Side-chain replacements in a minibinder against a mycobacterial MmpS protein

The target was an MmpS family transport accessory protein from Mycobacterium.

Target sequence: MADRPLLPPSSETIRYQVNGSPGVAAYLNYAIDYTQQYQTNVPLPWTKEFTVPPGQVYVLSAQSSGTGSITCTISIDGKVVSNMTSTGTPARAACSH

Starting binder sequence: SKIIKELEKLAEKLDKAVKEDASDKELEKIVEEFKKAFEKYGYKVSVNLEVLEDEDGKKNYMLQAVGKDKDGNKLVFIWGDGELIPLLLN

Modelled complex:
């Protein structure tokens, strides 16, 4: 077998999670690098997973649909790397890595 | 940090504009100022400003800027009505 160069990780799995109360987020925005996706009236709990090359910027933000709480979580390969819980009227939370 | 201070000034400008019911055109100009601030310091950036109307007709704004420079340094800036969400650096 020919010698191989050191193989960098070819991908990582990102999990975005949002939960809170009331059980609908009025607003949710997630991003991988420069691509942002905006959603309204999002049922909670909400989860989305991506498999992407390493080294991206990960951003997740959300707002409650009234007085309440919002928790955002970003995990990479099953390990939490960002987590925030906020309360307010509305509650707003933002996570990045 | 000079870019952080510049972004904070822009967030104050945005907050005032929102409170004064500025037009979409005025808000878009401020979004462009955010983009230019990132670019001035070497970041390629995506800047998003979203508006929600709640059931009472009240508008809520959130700005999210995601930047990365040529060396891979990251700068994320998030602002919501009346609050500066903590700046995240890597």
């Amino acid at each position: 077998m020919a010698d191989r160069p050191l193989l960098p990780p070819s991908s990582e799995t990102i999990r975005y999670q949002v939960n809170g109360s009331p059980g609908v987020a009025a607003y949710l925005n997630y991003a991988i690098d420069y691509t942002q996706q905006y959603q309204t009236n999002v049922p909670l709990p909400w989860t989305k997973e991506f498999t992407v090359p390493p080294g991206q910027v990960y951003v997740l933000s959300a707002q409650s649909s009234g007085t309440g709480s919002i928790t955002c979580t970003i995990s990479i390969d099953g390990k939490v790397v960002s987590n925030m819980t906020s309360t307010g009227t509305p509650a707003r939370a933002a996570c990045s890595h | 940090s000079k870019i952080i201070k510049e972004l904070e000034k822009l967030a104050e400008k945005l907050d005032k504009a929102v409170k004064e019911d500025a037009s979409d055109k005025e808000l878009e100009k401020i979004v462009e100022e955010f983009k230019k601030a990132f670019e001035k310091y070497g970041y390629k950036v995506s800047v998003n400003l979203e508006v929600l109307e709640d059931e009472d007709g009240k508008k809520n704004y959130m700005l999210q800027a995601v930047g990365k420079d040529k060396d891979g340094n990251k700068l994320v800036f998030i602002w919501g009505d009346g609050e500066l969400i903590p700046l995240l650096l890597n």

All structures and binding effects described here were predicted by computation, not measured in a laboratory.

The first variant made the replacement S46M in the binder's first strand. The serine had rested against the target's Y34 and hydrogen-bonded to that residue's backbone and to Q36. Predicted binding with S46M worsened. Methionine still touched Y34 but made none of the hydrogen bonds, which suggested that a small polar side chain suited this spot better than a longer, greasy one.

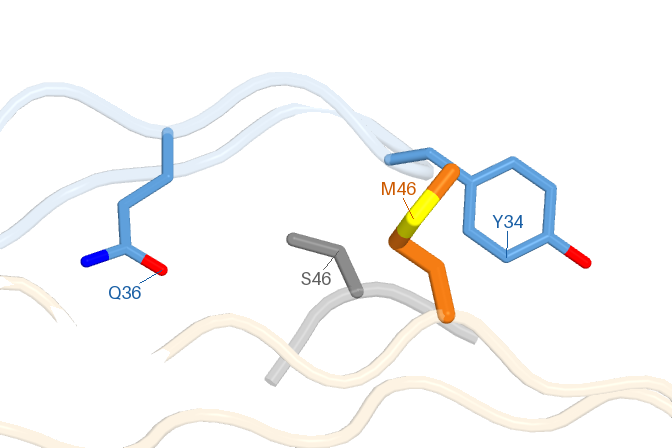
S46M beside the target's Y34 and Q36, with the old side chain in gray, the new one in orange and target residues in blue. Throughout, dashed lines are the polar contacts of just the one model drawn; the text follows the consensus of the predictions, so the two can differ.

D81K reversed the charge of a binder loop residue that had formed a backbone hydrogen bond with the target's R92. The predicted consequence was weakened binding. The backbone bond survived, though binder E50 lost touch with target Y27. A positive side chain was probably unwelcome so near an arginine.

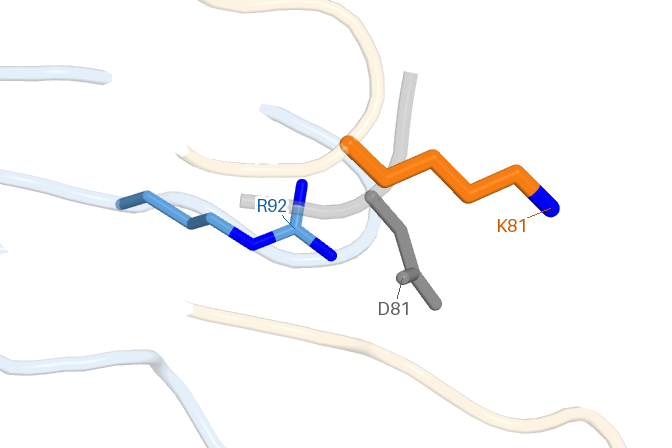
D81K with the target's R92.

K44R, S46K and V66K came together. Binder K44 and S46 had both lain against target Y34, S46 had also bonded to Q36, and V66 had covered the target's V57 and V59. With these replacements, the binder was expected to bind far less tightly. No reliable bound arrangement emerged. Losing the serine and pushing a charge against the valines were both plausible causes, but they could not be separated.

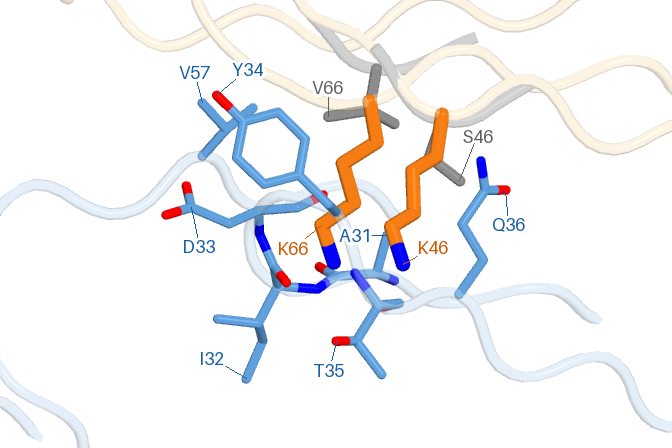
V66K and S46K laid onto the earlier design's pose, near target residues A31 to Q36 and V57.

The next variant combined S46A, E50F and M62F. Alongside the hydrogen-bonding S46, binder E50 had touched target Y27 and Y38, and M62 had touched Y27 and R92. The predicted effect on affinity was detrimental. On the target, F50 now met Q36 and F62 met Y27 and N29, while A46 kept only its contact with Y34. Binder Q64 also lost its bond to target S61. The new rings apparently did not make up for the missing polar contacts, although no single replacement could be blamed.

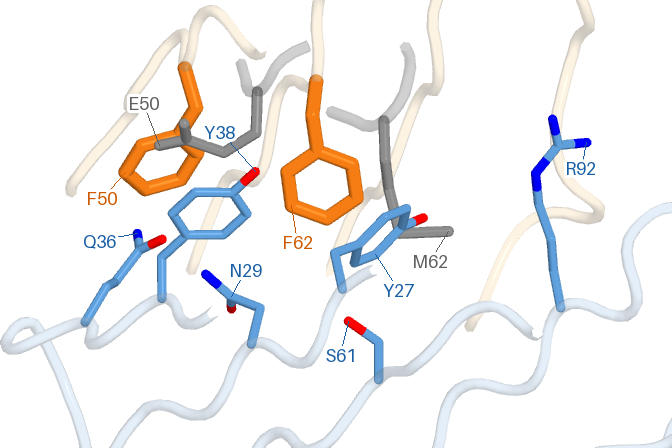
M62F and E50F among the target's Y27, N29, Q36, Y38, S61 and R92.

N48Y, G67K and K74I followed. Binder N48 had only grazed target N29, Q36 and Y38, and G67 had grazed V57, while K74 had leaned on V57 and bonded to the backbone of Q56. The prediction classed this variant as strongly affinity-reducing. It could not be placed on the target with confidence, so the cause stayed uncertain. Crowding from the much larger side chains at 48 and 67 was one possibility.

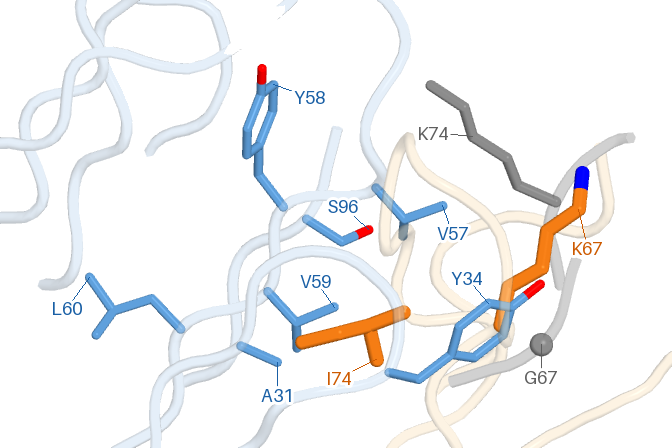
K74I and G67K laid onto the earlier design's pose, near target Y34, V57 to L60 and S96.

M62E, I78Y and D81S changed binder residues that had contacted the target's Y27 and R92, its A94, and its R92, respectively. Relative to the running best, still the starting design, they greatly weakened the predicted association. The modelled complex was too uncertain to read contacts from. A tyrosine may have been too large at 78, but the changes in charge at 62 and 81 could also have mattered.

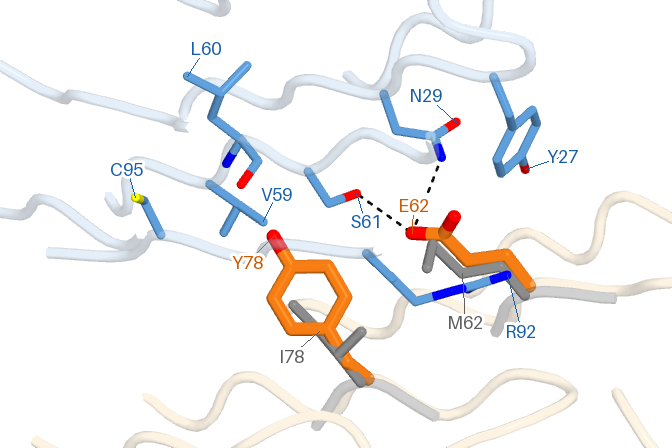
M62E and I78Y with target Y27, N29, V59 to S61, R92 and C95.

G80A added a methyl group in the binder's third strand, where the glycine had hardly reached the target's R92. Computed binding with G80A improved. The alanine settled against R92, probably filling a small gap, and it may also have stiffened the strand. This variant became the running best.

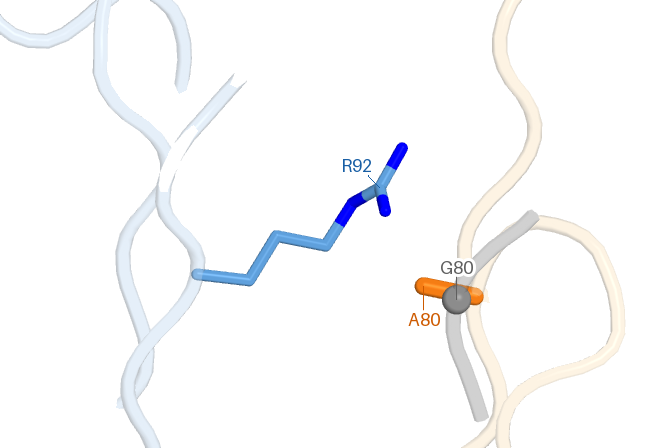
G80A beside the target's R92.

E55K, I78V and P86K were then added together. In the running best, binder E55 and P86 had no lasting contact with the target, and I78 only brushed its V59 and A94. The predicted consequence was greatly strengthened binding. V78 sat against target A94 and K86 lay along A94 and C95, while K55 still had no steady partner. Binder V66, K74 and V76 also gained contacts with target Q36, H97 and S96, respectively. A smaller side chain at 78 and the removal of a proline from the fourth strand may have let the sheet seat more closely, though no replacement was isolated. All three were carried forward.

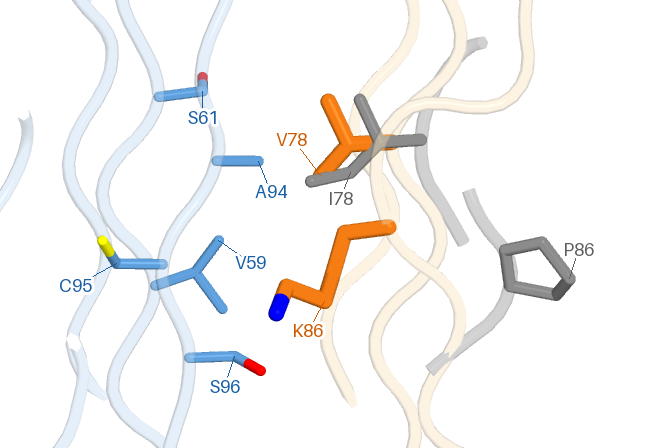
I78V and P86K with the target's V59, S61, A94, C95 and S96.

S46Y put an aromatic ring in place of the binder serine that bonded to target Y34 and Q36. With S46Y, the binder was expected to bind much less tightly. The tyrosine bonded to target N29 and touched A31, Y34, Q36 and V59, but the original hydrogen bonds vanished and the binder shifted on the target. Its E50 left target Y38, and its M62 left Y27. The ring seemed to find room only by displacing the binder, so its wider reach was no advantage.

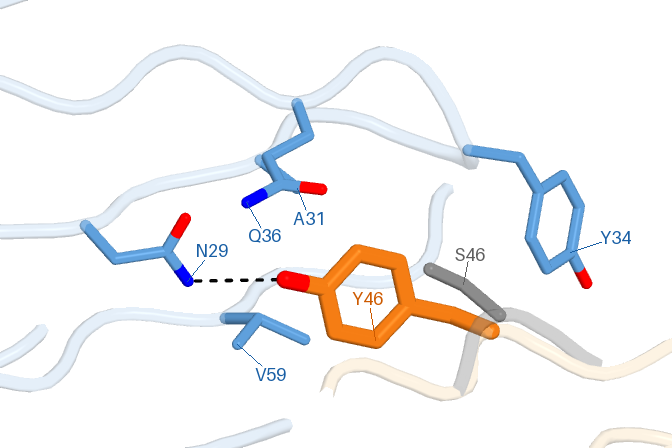
S46Y with target N29, A31, Y34, Q36 and V59, the old binder laid onto the new pose.

I85V shortened a side chain in the binder's fourth strand that had rested on the target's R92, A93 and A94. Essentially no effect on affinity was expected. Valine kept the same partners, so the extra carbon of isoleucine appeared dispensable. The running best retained I85.

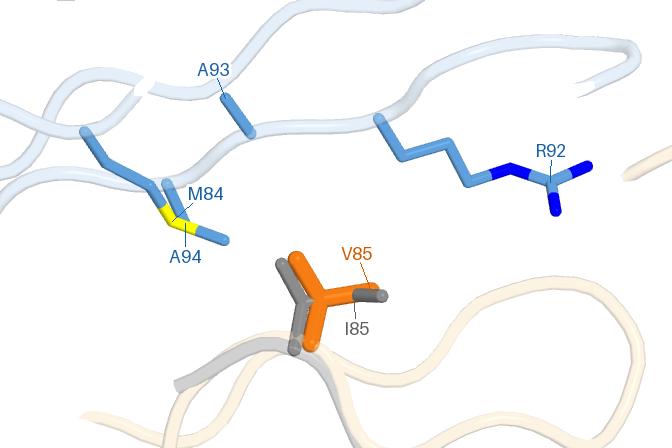
I85V with the target's M84, R92, A93 and A94.

V78W enlarged the binder residue that sat against target A94. It was classed as affinity-reducing in the prediction. Tryptophan reached target Y27, S61 and R92 as well as A94, but binder N48 and Q64 lost contacts with target Q36, and Q64 bonded to Y27 and N29 instead. The bulky ring probably disturbed the neighboring polar network more than its added surface was worth.

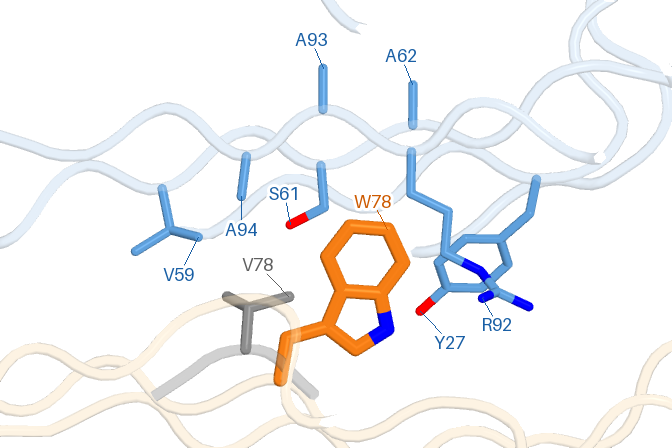
V78W among target Y27, V59, S61, A62 and R92 to A94.

L75A, V78A and D81L came as a set. Binder L75 had skimmed target V57, V78 had rested on A94, and D81 by now formed a salt bridge with R92. Relative to the running best, the set sharply weakened the modelled association. A75 had no steady contact, A78 scarcely reached A94, and L81 only brushed R92. Lost packing and the lost charge pair probably both contributed, the latter in keeping with D81K.

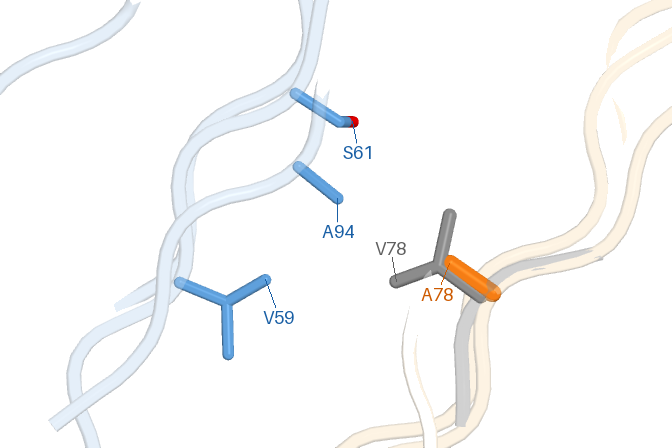
V78A with the target's V59, S61 and A94.

V45A, M62I and L75Y altered two marginal binder residues, V45 near target Y34 and L75 near V57, along with M62, which then touched Y27 and Y38. Predicted binding with these replacements held about level. I62 kept Y27 but not Y38, A45 remained marginal, and Y75 found no stable partner. Another hydrophobic side chain seemed tolerable at 62, at least in this company. The running best was unchanged.

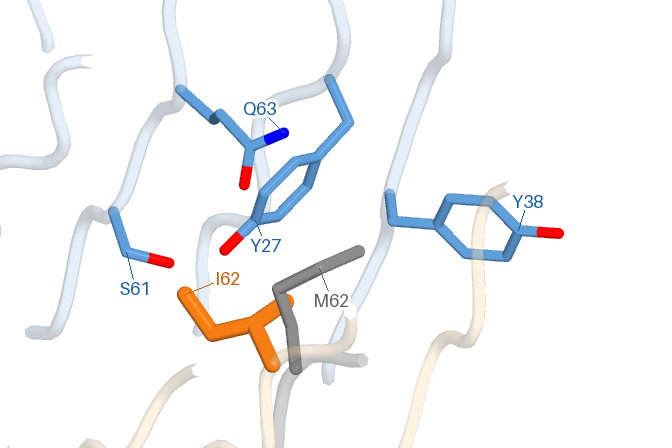
M62I with the target's Y27, Y38, S61 and Q63.

V47I lengthened a residue in the binder's first strand that had only skirted target Q36. The computed consequence was strengthened binding. Isoleucine was just as peripheral, so its own contacts did not explain the gain. Elsewhere, binder N48 bonded to target N29, M62 regained R92 and K68 regained a backbone bond with Y34, while several contacts with Q36 lapsed. A subtle adjustment of the strand may have been responsible. V47I joined the running best.

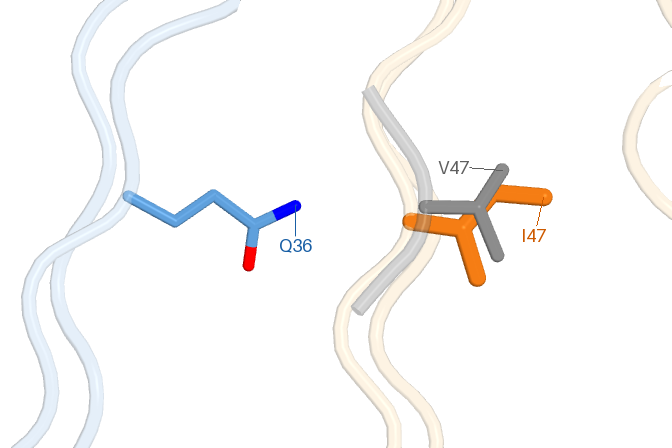
V47I near the target's Q36.

L52I, Q64T and K68N were tried next. Binder L52 had touched target Y27, and Q64 had bonded to Q36 and S61 while lying against N29 and V59. K68 had formed a salt bridge with target D33, touched Y34 and V57, and made backbone bonds involving Y34 and G55. With this combination, the binder was expected to bind far less tightly. I52 kept Y27, but T64 reached only Q36, and N68 was left with a hydrogen bond to Y34. The shorter side chains at 64 and 68, which gave up S61 and D33, were the likelier causes, though their shares were unknown.

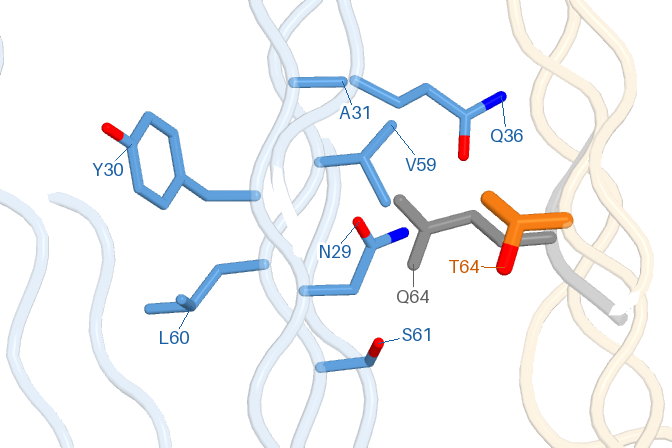
Q64T with target N29 to A31, Q36 and V59 to S61.

Another variant carried K44G, N60D and V76L. Binder K44 had lain against target Y34, N60 had bonded to Q63, and V76 had touched V59 and S96. The expected effect on affinity was detrimental. D60 kept Q63 and added a salt bridge with R92, but G44 offered Y34 only a backbone bond and L76 traded S96 for V57. Binder K68 lost target G55 and V57, and L88 lost S96. These losses in packing may have outweighed the new charge pair.

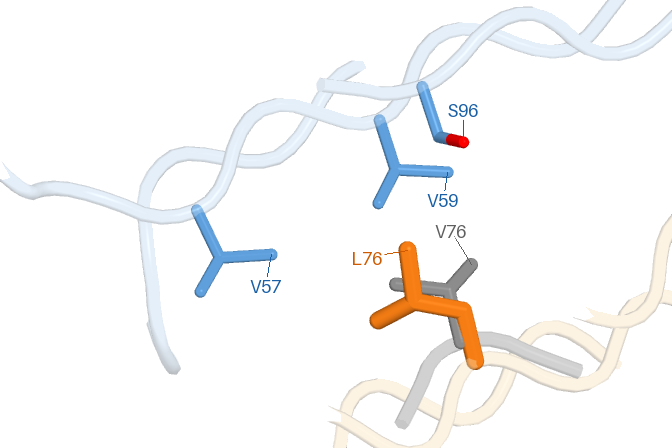
V76L with the target's V57, V59 and S96.

L52P replaced the binder leucine that rested on target Y27. The prediction placed it in the affinity-reducing class. Proline made no lasting contact, and binder N60 lost its bond to target Q63. The replacement removed hydrophobic cover from Y27 and, because proline lacks a backbone NH, may also have distorted the first strand.

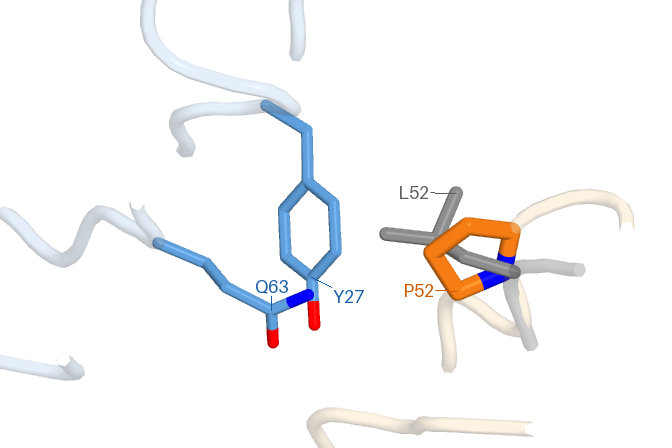
L52P near the target's Y27 and Q63.

Q64D put a shorter, acidic side chain in the binder's second strand, where glutamine had bonded to target Q36 and S61 and touched N29 and V59. Relative to the running best, it did not appreciably alter the predicted association. Aspartate kept the S61 bond and the backbone bond with Q36, and added a bond to Y27, which may have offset the lost packing. Shortening this residue was therefore not harmful in itself. Q64 was retained.

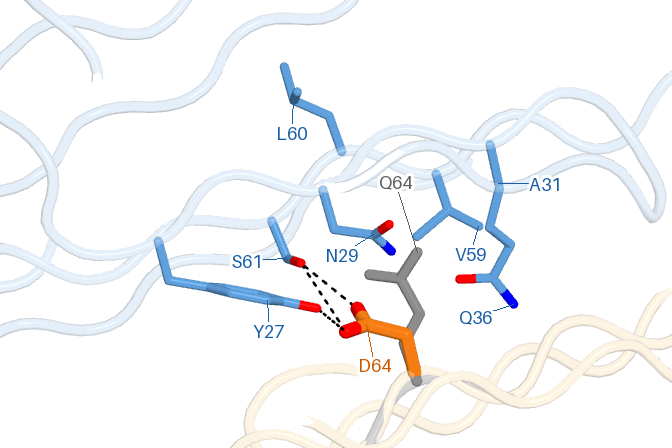
Q64D with target Y27, N29, A31, Q36 and V59 to S61.

N48S, L52Y and V78G changed the binder residues that had bonded to target N29, rested on Y27 and rested on A94, respectively. Modelled binding with them worsened markedly. S48 only grazed N29 and Q36, Y52 met A26 instead of Y27, and G78 had no steady contact. Binder E50 also lost target Y27. Each position gave up its original interaction, so the damage was probably shared.

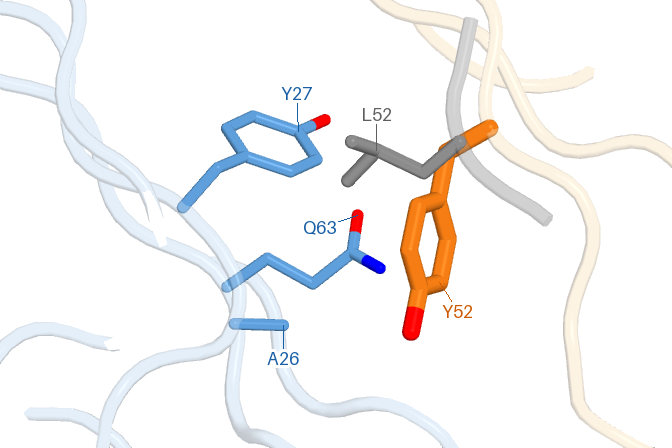
L52Y with the target's A26, Y27 and Q63.

The best design overall carried V47I, E55K, I78V, G80A and P86K, and it was predicted to bind far better than the start, with a confidently modelled interface.

Final binder sequence: SKIIKELEKLAEKLDKAVKEDASDKELEKIVEEFKKAFEKYGYKVSINLEVLEDKDGKKNYMLQAVGKDKDGNKLVFVWADGELIKLLLN

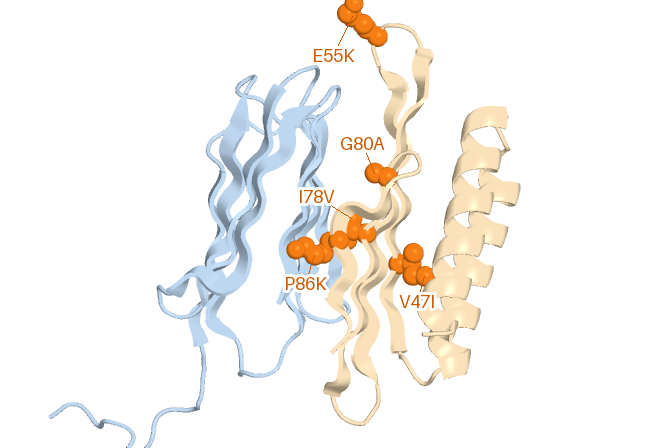
The whole final complex, with the target in pale blue, the binder in pale orange and the side chains that differ from the start as orange spheres.

The predictions favored a binder sheet whose side chains fitted closely without crowding. Against the target's Y34 and Q36, serine at binder position 46 was preferred to either larger residue tried alone. Position 64 accepted glutamine or aspartate, both bonding to target S61. The best design also paired its N48 with target N29 and its K68 with D33, and covered target V57 and V59 with valines at 66 and 76, although these positions were changed only in combinations. Target Y27 was well served by leucine at 52 and methionine at 62.

Around target R92 to C95, the predictions favored alanine at binder position 80, aspartate at 81, and isoleucine or valine at 85. Valine at 78 and lysine at 86 belonged to the most favorable combination, and isoleucine at 47 appeared to help indirectly. They disfavored bulk at 46 or 78, lysine at 81 and proline at 52, as well as combinations that cut position 78 down to alanine or glycine. Reaching more target residues brought no predicted benefit when the existing hydrogen bonds were displaced.